Researcher: How does a small binder grip a helical surface where greasy and aromatic side chains lie among charged ones? The target is FlgN from Verrucomicrobiota: MPEKAFVSSIEALEAFRSDLVLYISKARPALEEVSADVTRMRLWLEDDQRRHWQGELRRRGKELEQAQSALFSARVSHLGKETSAELMAVQRAKRAMDEAETKMRVLKKWDRDFESRVDPLVKQTEKLHTVLANDLVQALAYLARTIETLSAYAQVKAQGTQAPGTQIVDPSKMDMT

The starting minibinder is: MDDDDDDDPDDMRAFMKDFSDDNKEFFIEQLKRKVTKLDALHKQFGGSSATDKLIDAGFELVEIVAEMFQSFD

Predicted complex (target, then binder):
């Protein structure tokens, strides 16, 4: 009974160690990919999109100025004449400018929101990465040594010993009154 | 000594500049799949309340990315 339970415990520890190795080997790369994806998105927002929409803001501002100048010239030159094409061009340029301004406001919002909302979550994932990369690897080494020690002890116990004088003389054969 | 070849800089720039609506949905789905993979691995190992909090942080990141992309619509 005790030896059966002891061997079962070693087998349970070995199974647990094998599961832990598998977990670490799969979880760590997945976590690193999550962290890399968040970093890529942050760089896209802060560098690529900011530069793009700053340029669009300038370009669309010039287009609006040009459309407004064309409308003014048409109204002065064609008093009483319809200026629908020039008015529609101004309206299209205004909508394009509004879009660029909205994009800049969204970028500014997320520049602040990344610091407050995303950075604490990234810090939590870095803690998990540290556990997977360092603490659990050390636990695997300790577990391997413990299994080895317990296995050696189980081997010594299973070998049994024939100690001298372990035979017991039957005391019921001693008569005496 | 340097075996880091995970990223091709030209492919990364092409992907980042092509963040169309379809690419944004693809990015969110891939991020969600990676967090779901972590959650499944954690549960197979036996799970803990401390590790559950870290998995919850991963799903919150997915929600924030989705919210950010919706802000560009």

Modeller: It has to cover the nonpolar patches while leaving the charges water or partners. All structures and binding effects here are computed, not measured.

Researcher: The first round changes the binder's L to I at position 38 and S to D at position 71. L38 touches target A27, A30 and L31; S71 hydrogen-bonds to target W110. What happens?

Modeller: The pair is predicted to boost binding greatly and becomes the incumbent. I38 keeps those neighbors, while D71 keeps the hydrogen bond and adds a salt bridge to target K109. That charge pairing plausibly helps, though neither mutation is isolated.

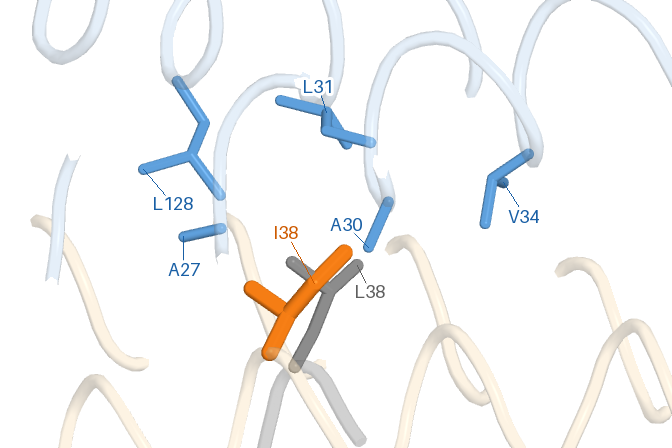
L to I at position 38 beside target A27, A30 and L31, with the old side chain gray, the new orange and target residues blue. In every panel, a dashed line is a polar contact in that particular model; the text counts only contacts that most of the models share.

Researcher: What about F to Y at position 45? This helix 2 ring contacts target F16, D19, L20 and Y23.

Modeller: It is computed to be unfavorable, so F45 stays. Tyrosine loses target F16 and L20, suggesting that its hydroxyl suits this greasy patch poorly.

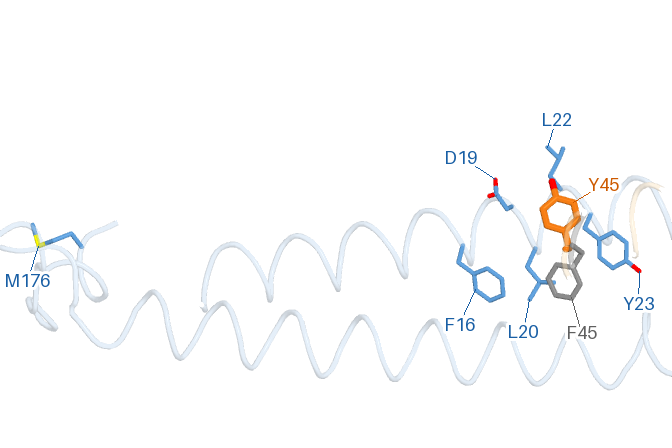
F to Y at position 45, with target F16, D19, L20 and Y23.

Researcher: Helix 3 takes L to I at position 54, M to I at position 68 and F to V at position 72. L54 meets target Q124, K127 and L128; M68 meets target M41, L45 and W110; F72 spans target W44, L45, Q49, K103, V106 and L107.

Modeller: Predicted binding diminishes sharply, and the set is dropped. I54 trades target K127 for T125, I68 adds target F114, and V72 loses target L45, Q49 and V106. Shrinking the ring may leave a hollow, but the blame cannot be divided.

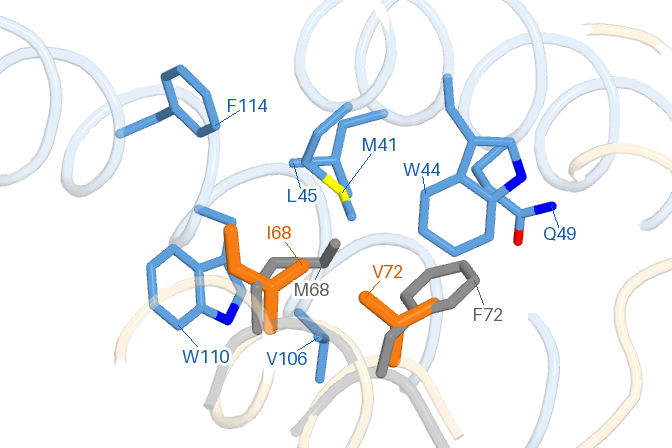
F to V at position 72 and M to I at position 68, near target W44, L45 and W110.

Researcher: And F to H at position 45, on that greasy patch, with E to I at position 67? E67 touches target W110 and pairs with R117.

Modeller: Together they are computed to be strongly unfavorable and are discarded. H45 retains only target Y23, and I67 cannot form the salt bridge. Either loss could matter.

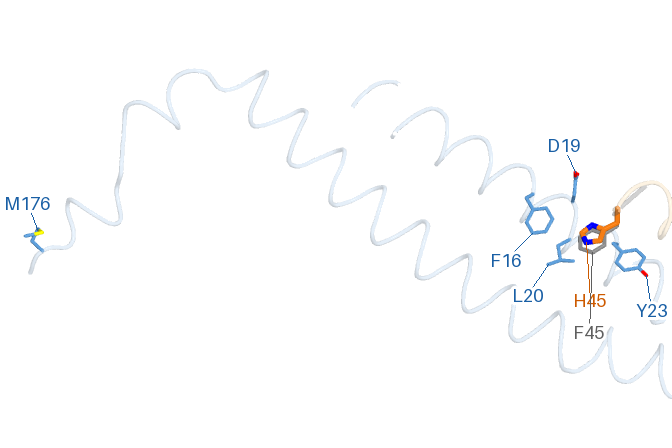
F to H at position 45, with target F16, L20 and Y23.

Researcher: Helix 2 gets F to T at position 27 and V to A at position 35. F27 rests on target D37 and M41, and V35 on target V34.

Modeller: They are predicted to diminish binding severely, so the incumbent stands. No reliable bound arrangement emerges, perhaps because both remove nonpolar bulk.

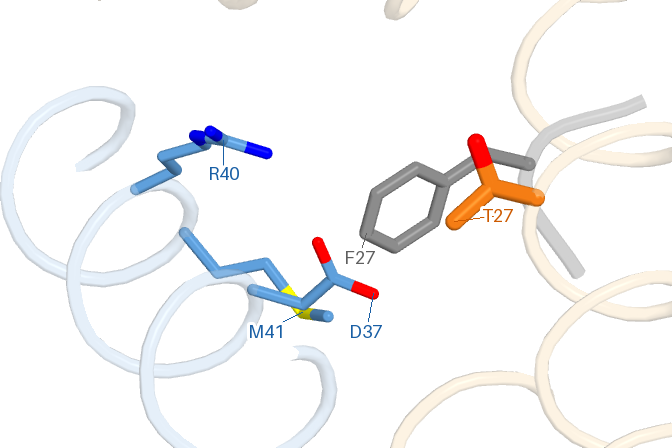
F to T at position 27, near target D37, R40 and M41.

Researcher: How does I to V at position 38 fare, against target A27, A30 and L31?

Modeller: This is computed to be favorable and gives a new incumbent. Valine keeps the same partners, and binder T51 now reaches target L128. A smaller side chain may let the helices settle closer.

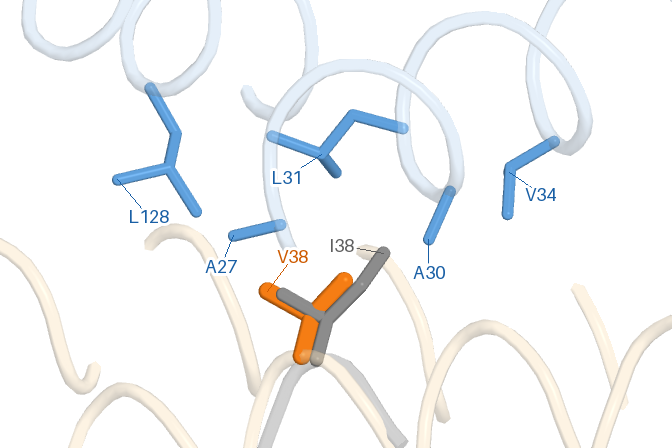
I to V at position 38, facing target A27, A30 and L31.

Researcher: Next come K to R at position 34, G to H at position 58 and F to L at position 72. K34 pairs with target E33 and D37, G58 grazes target T125, and F72 sits by target W44 and L107.

Modeller: A steep fall in predicted binding rules the set out. Without a dependable pose, crowding at 58 and the missing ring at 72 are only guesses.

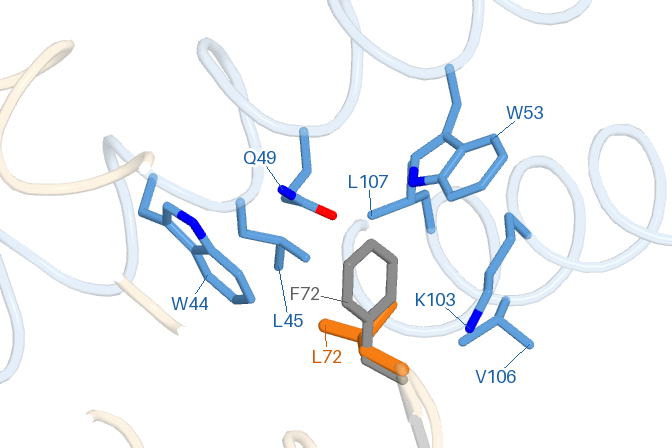
F to L at position 72, among target W44, L45, V106 and L107.

Researcher: Consider F to L at position 15, E to D at position 60 and V to L at position 65. F15 has no steady partner, E60 touches target L121, and V65 touches target M41.

Modeller: The computed effect is about neutral, and the incumbent remains. L15 reaches target R40, D60 keeps its partner, and L65 adds target F114. Losses elsewhere, including binder I64 against target W110, may offset the gains.

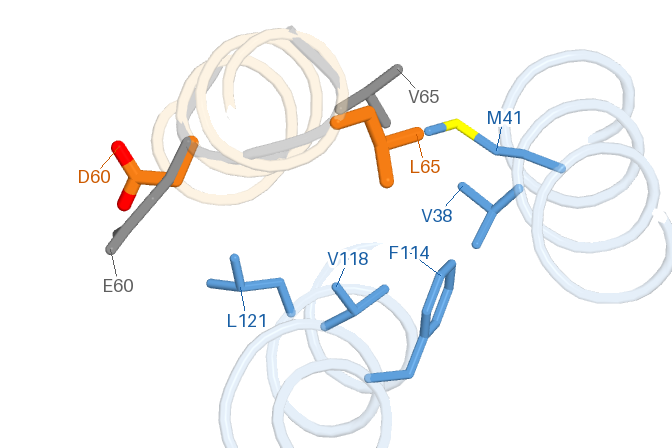
V to L at position 65 and E to D at position 60, with target M41, F114 and L121.

Researcher: What of I to F at position 55, which leans on target L128?

Modeller: That mutation is computed to be highly unfavorable and is set aside. The binder finds no convincing placement; the ring is possibly too bulky here.

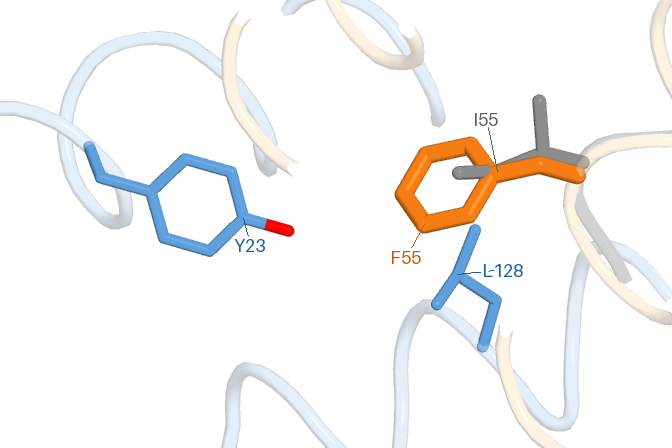
I to F at position 55, near target Y23 and L128.

Researcher: And F to Y at position 27, over target D37 and M41?

Modeller: Predicted binding is essentially unchanged, so F27 stays. Y27 only brushes target M41, but binder F15 and M16 find new contacts, which may compensate.

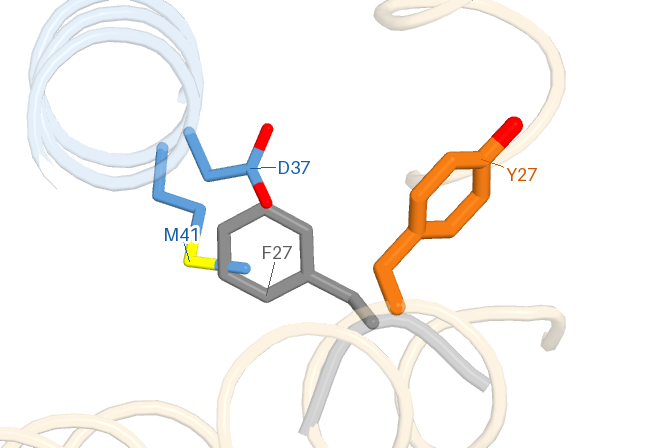
F to Y at position 27, beside target D37 and M41.

Researcher: This round combines V to I at position 38, by target A27, A30 and L31, with I to E at position 64, against target W110 and R117.

Modeller: The combination is predicted to diminish binding heavily and is not kept. Its pose is uncertain. An earlier incumbent accommodates I38, so suspicion falls on burying a charge at 64.

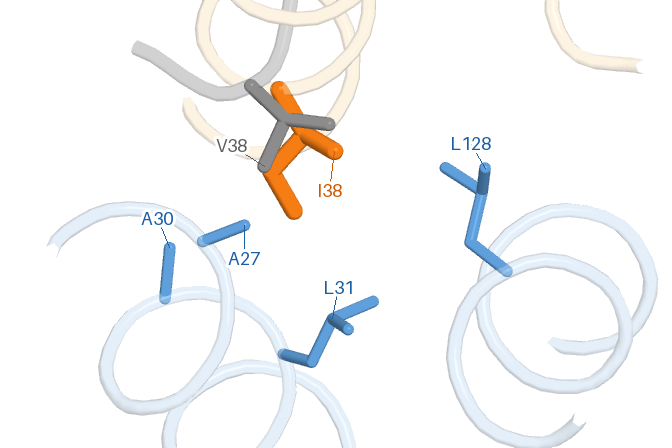
V to I at position 38, with target A27, A30 and L31.

Researcher: What does L to V at position 54 do alone, beside target Q124, K127 and L128?

Modeller: It is computed to be very unfavorable, and L54 remains. Like isoleucine, valine swaps target K127 for T125, and binder H42 loses target Y23. Branching next to the backbone may fit badly here.

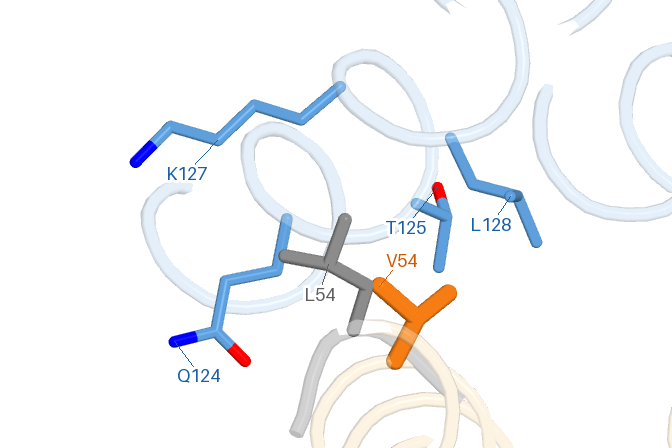
L to V at position 54, with target Q124, T125, K127 and L128.

Researcher: Now take M to F at position 16, F to L at position 19 and L to K at position 31. M16 touches target R40 and makes a backbone hydrogen bond with W44; F19, in a loop, covers target M41 and W44; L31 meets target V34.

Modeller: Binding is predicted to diminish drastically, leaving the incumbent in place. No trustworthy complex appears. Reshaped packing or the added charge could be responsible.

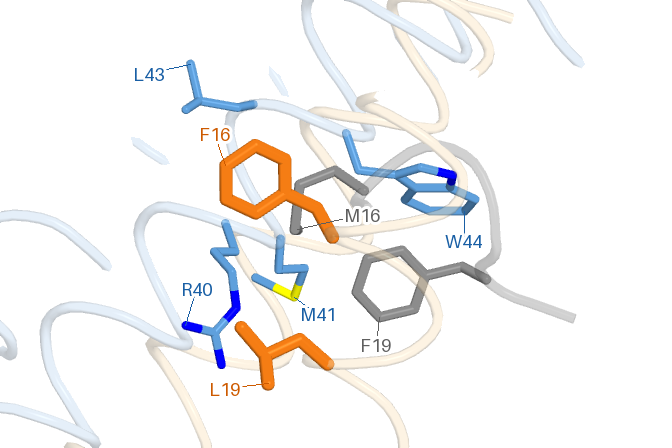
M to F at position 16 and F to L at position 19, overlaid on the earlier pose near target R40, M41 and W44.

Researcher: What about K to M at position 34, L to V at position 61 and F to Y at position 69? K34 pairs with target E33 and D37, L61 contacts target V118, L121 and V122, and F69 lies on target M41 and W44.

Modeller: These are computed to be deeply unfavorable and are abandoned. With no credible pose, the cause is open, though methionine cannot keep the salt bridges and valine has less reach.

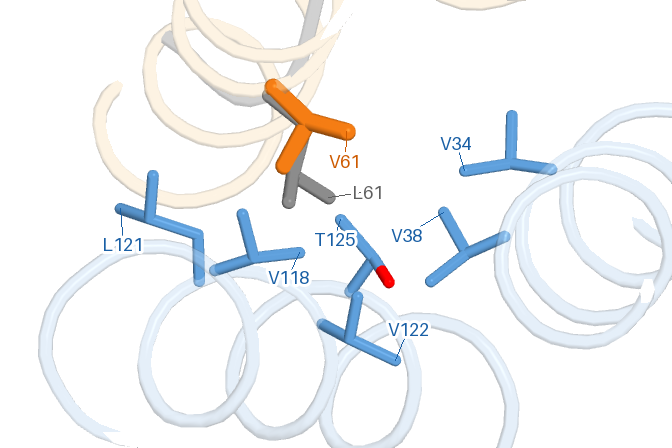
L to V at position 61, near target V118, L121 and V122.

Researcher: And P to G at position 9, L to A at position 41 and M to I at position 68? P9 has no lasting contact, L41 touches target Y23, K26 and A27, and M68 meets target M41, L45 and W110.

Modeller: The trio is predicted to boost binding and becomes the incumbent. G9 stays free, A41 keeps only target Y23, and I68 adds target F114. Binder Q44 gains a hydrogen bond to target K26. Helix 2 may sit more snugly, but no mutation earns separate credit, and I68 also appears in a discarded set.

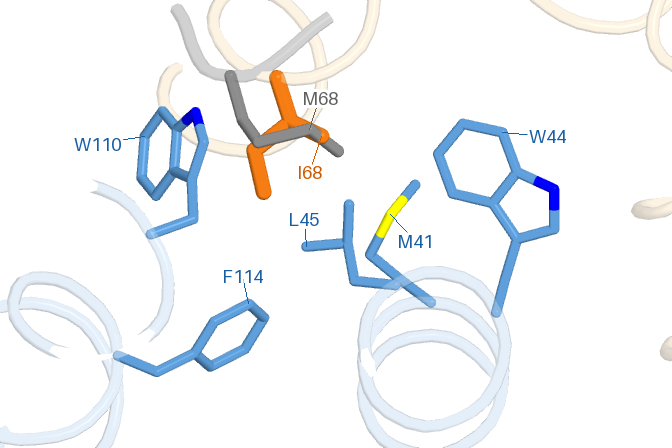
M to I at position 68, among target M41, L45, W110 and F114.

Researcher: Which design comes out best, and what does this target want?

Modeller: This incumbent, with G9, V38, A41, I68 and D71, is predicted to bind far better than the start: MDDDDDDDGDDMRAFMKDFSDDNKEFFIEQLKRKVTKVDAAHKQFGGSSATDKLIDAGFELVEIVAEIFQDFD

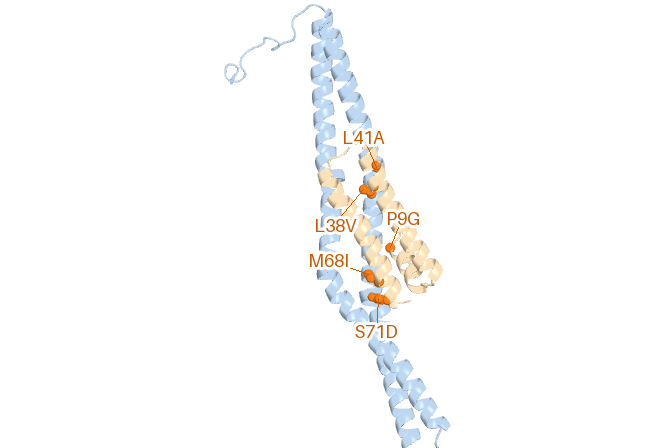
The final complex, target pale blue and binder pale orange, with side chains that differ from the start as orange spheres.

Modeller: Single mutations give the clearest evidence. The predictions favor compact valine at binder position 38 against target A27 and A30, phenylalanine at 45 against target F16 and L20, leucine at 54 by target L128, and isoleucine over phenylalanine at 55. Position 27 accepts F or Y.

More tentatively, they favor nonpolar binder residues at 61, 64 and 68 along target W110 to L121, and rings at 19, 69 and 72 around target W44. Binder K34, E67 and D71 supply opposite charges for target E33 and D37, R117, and K109, respectively. The changes to avoid, by these predictions, are polar rings at 45, branching near the backbone at 54, an aromatic ring at 55, and probably a charge at 64 or a smaller side chain at 72.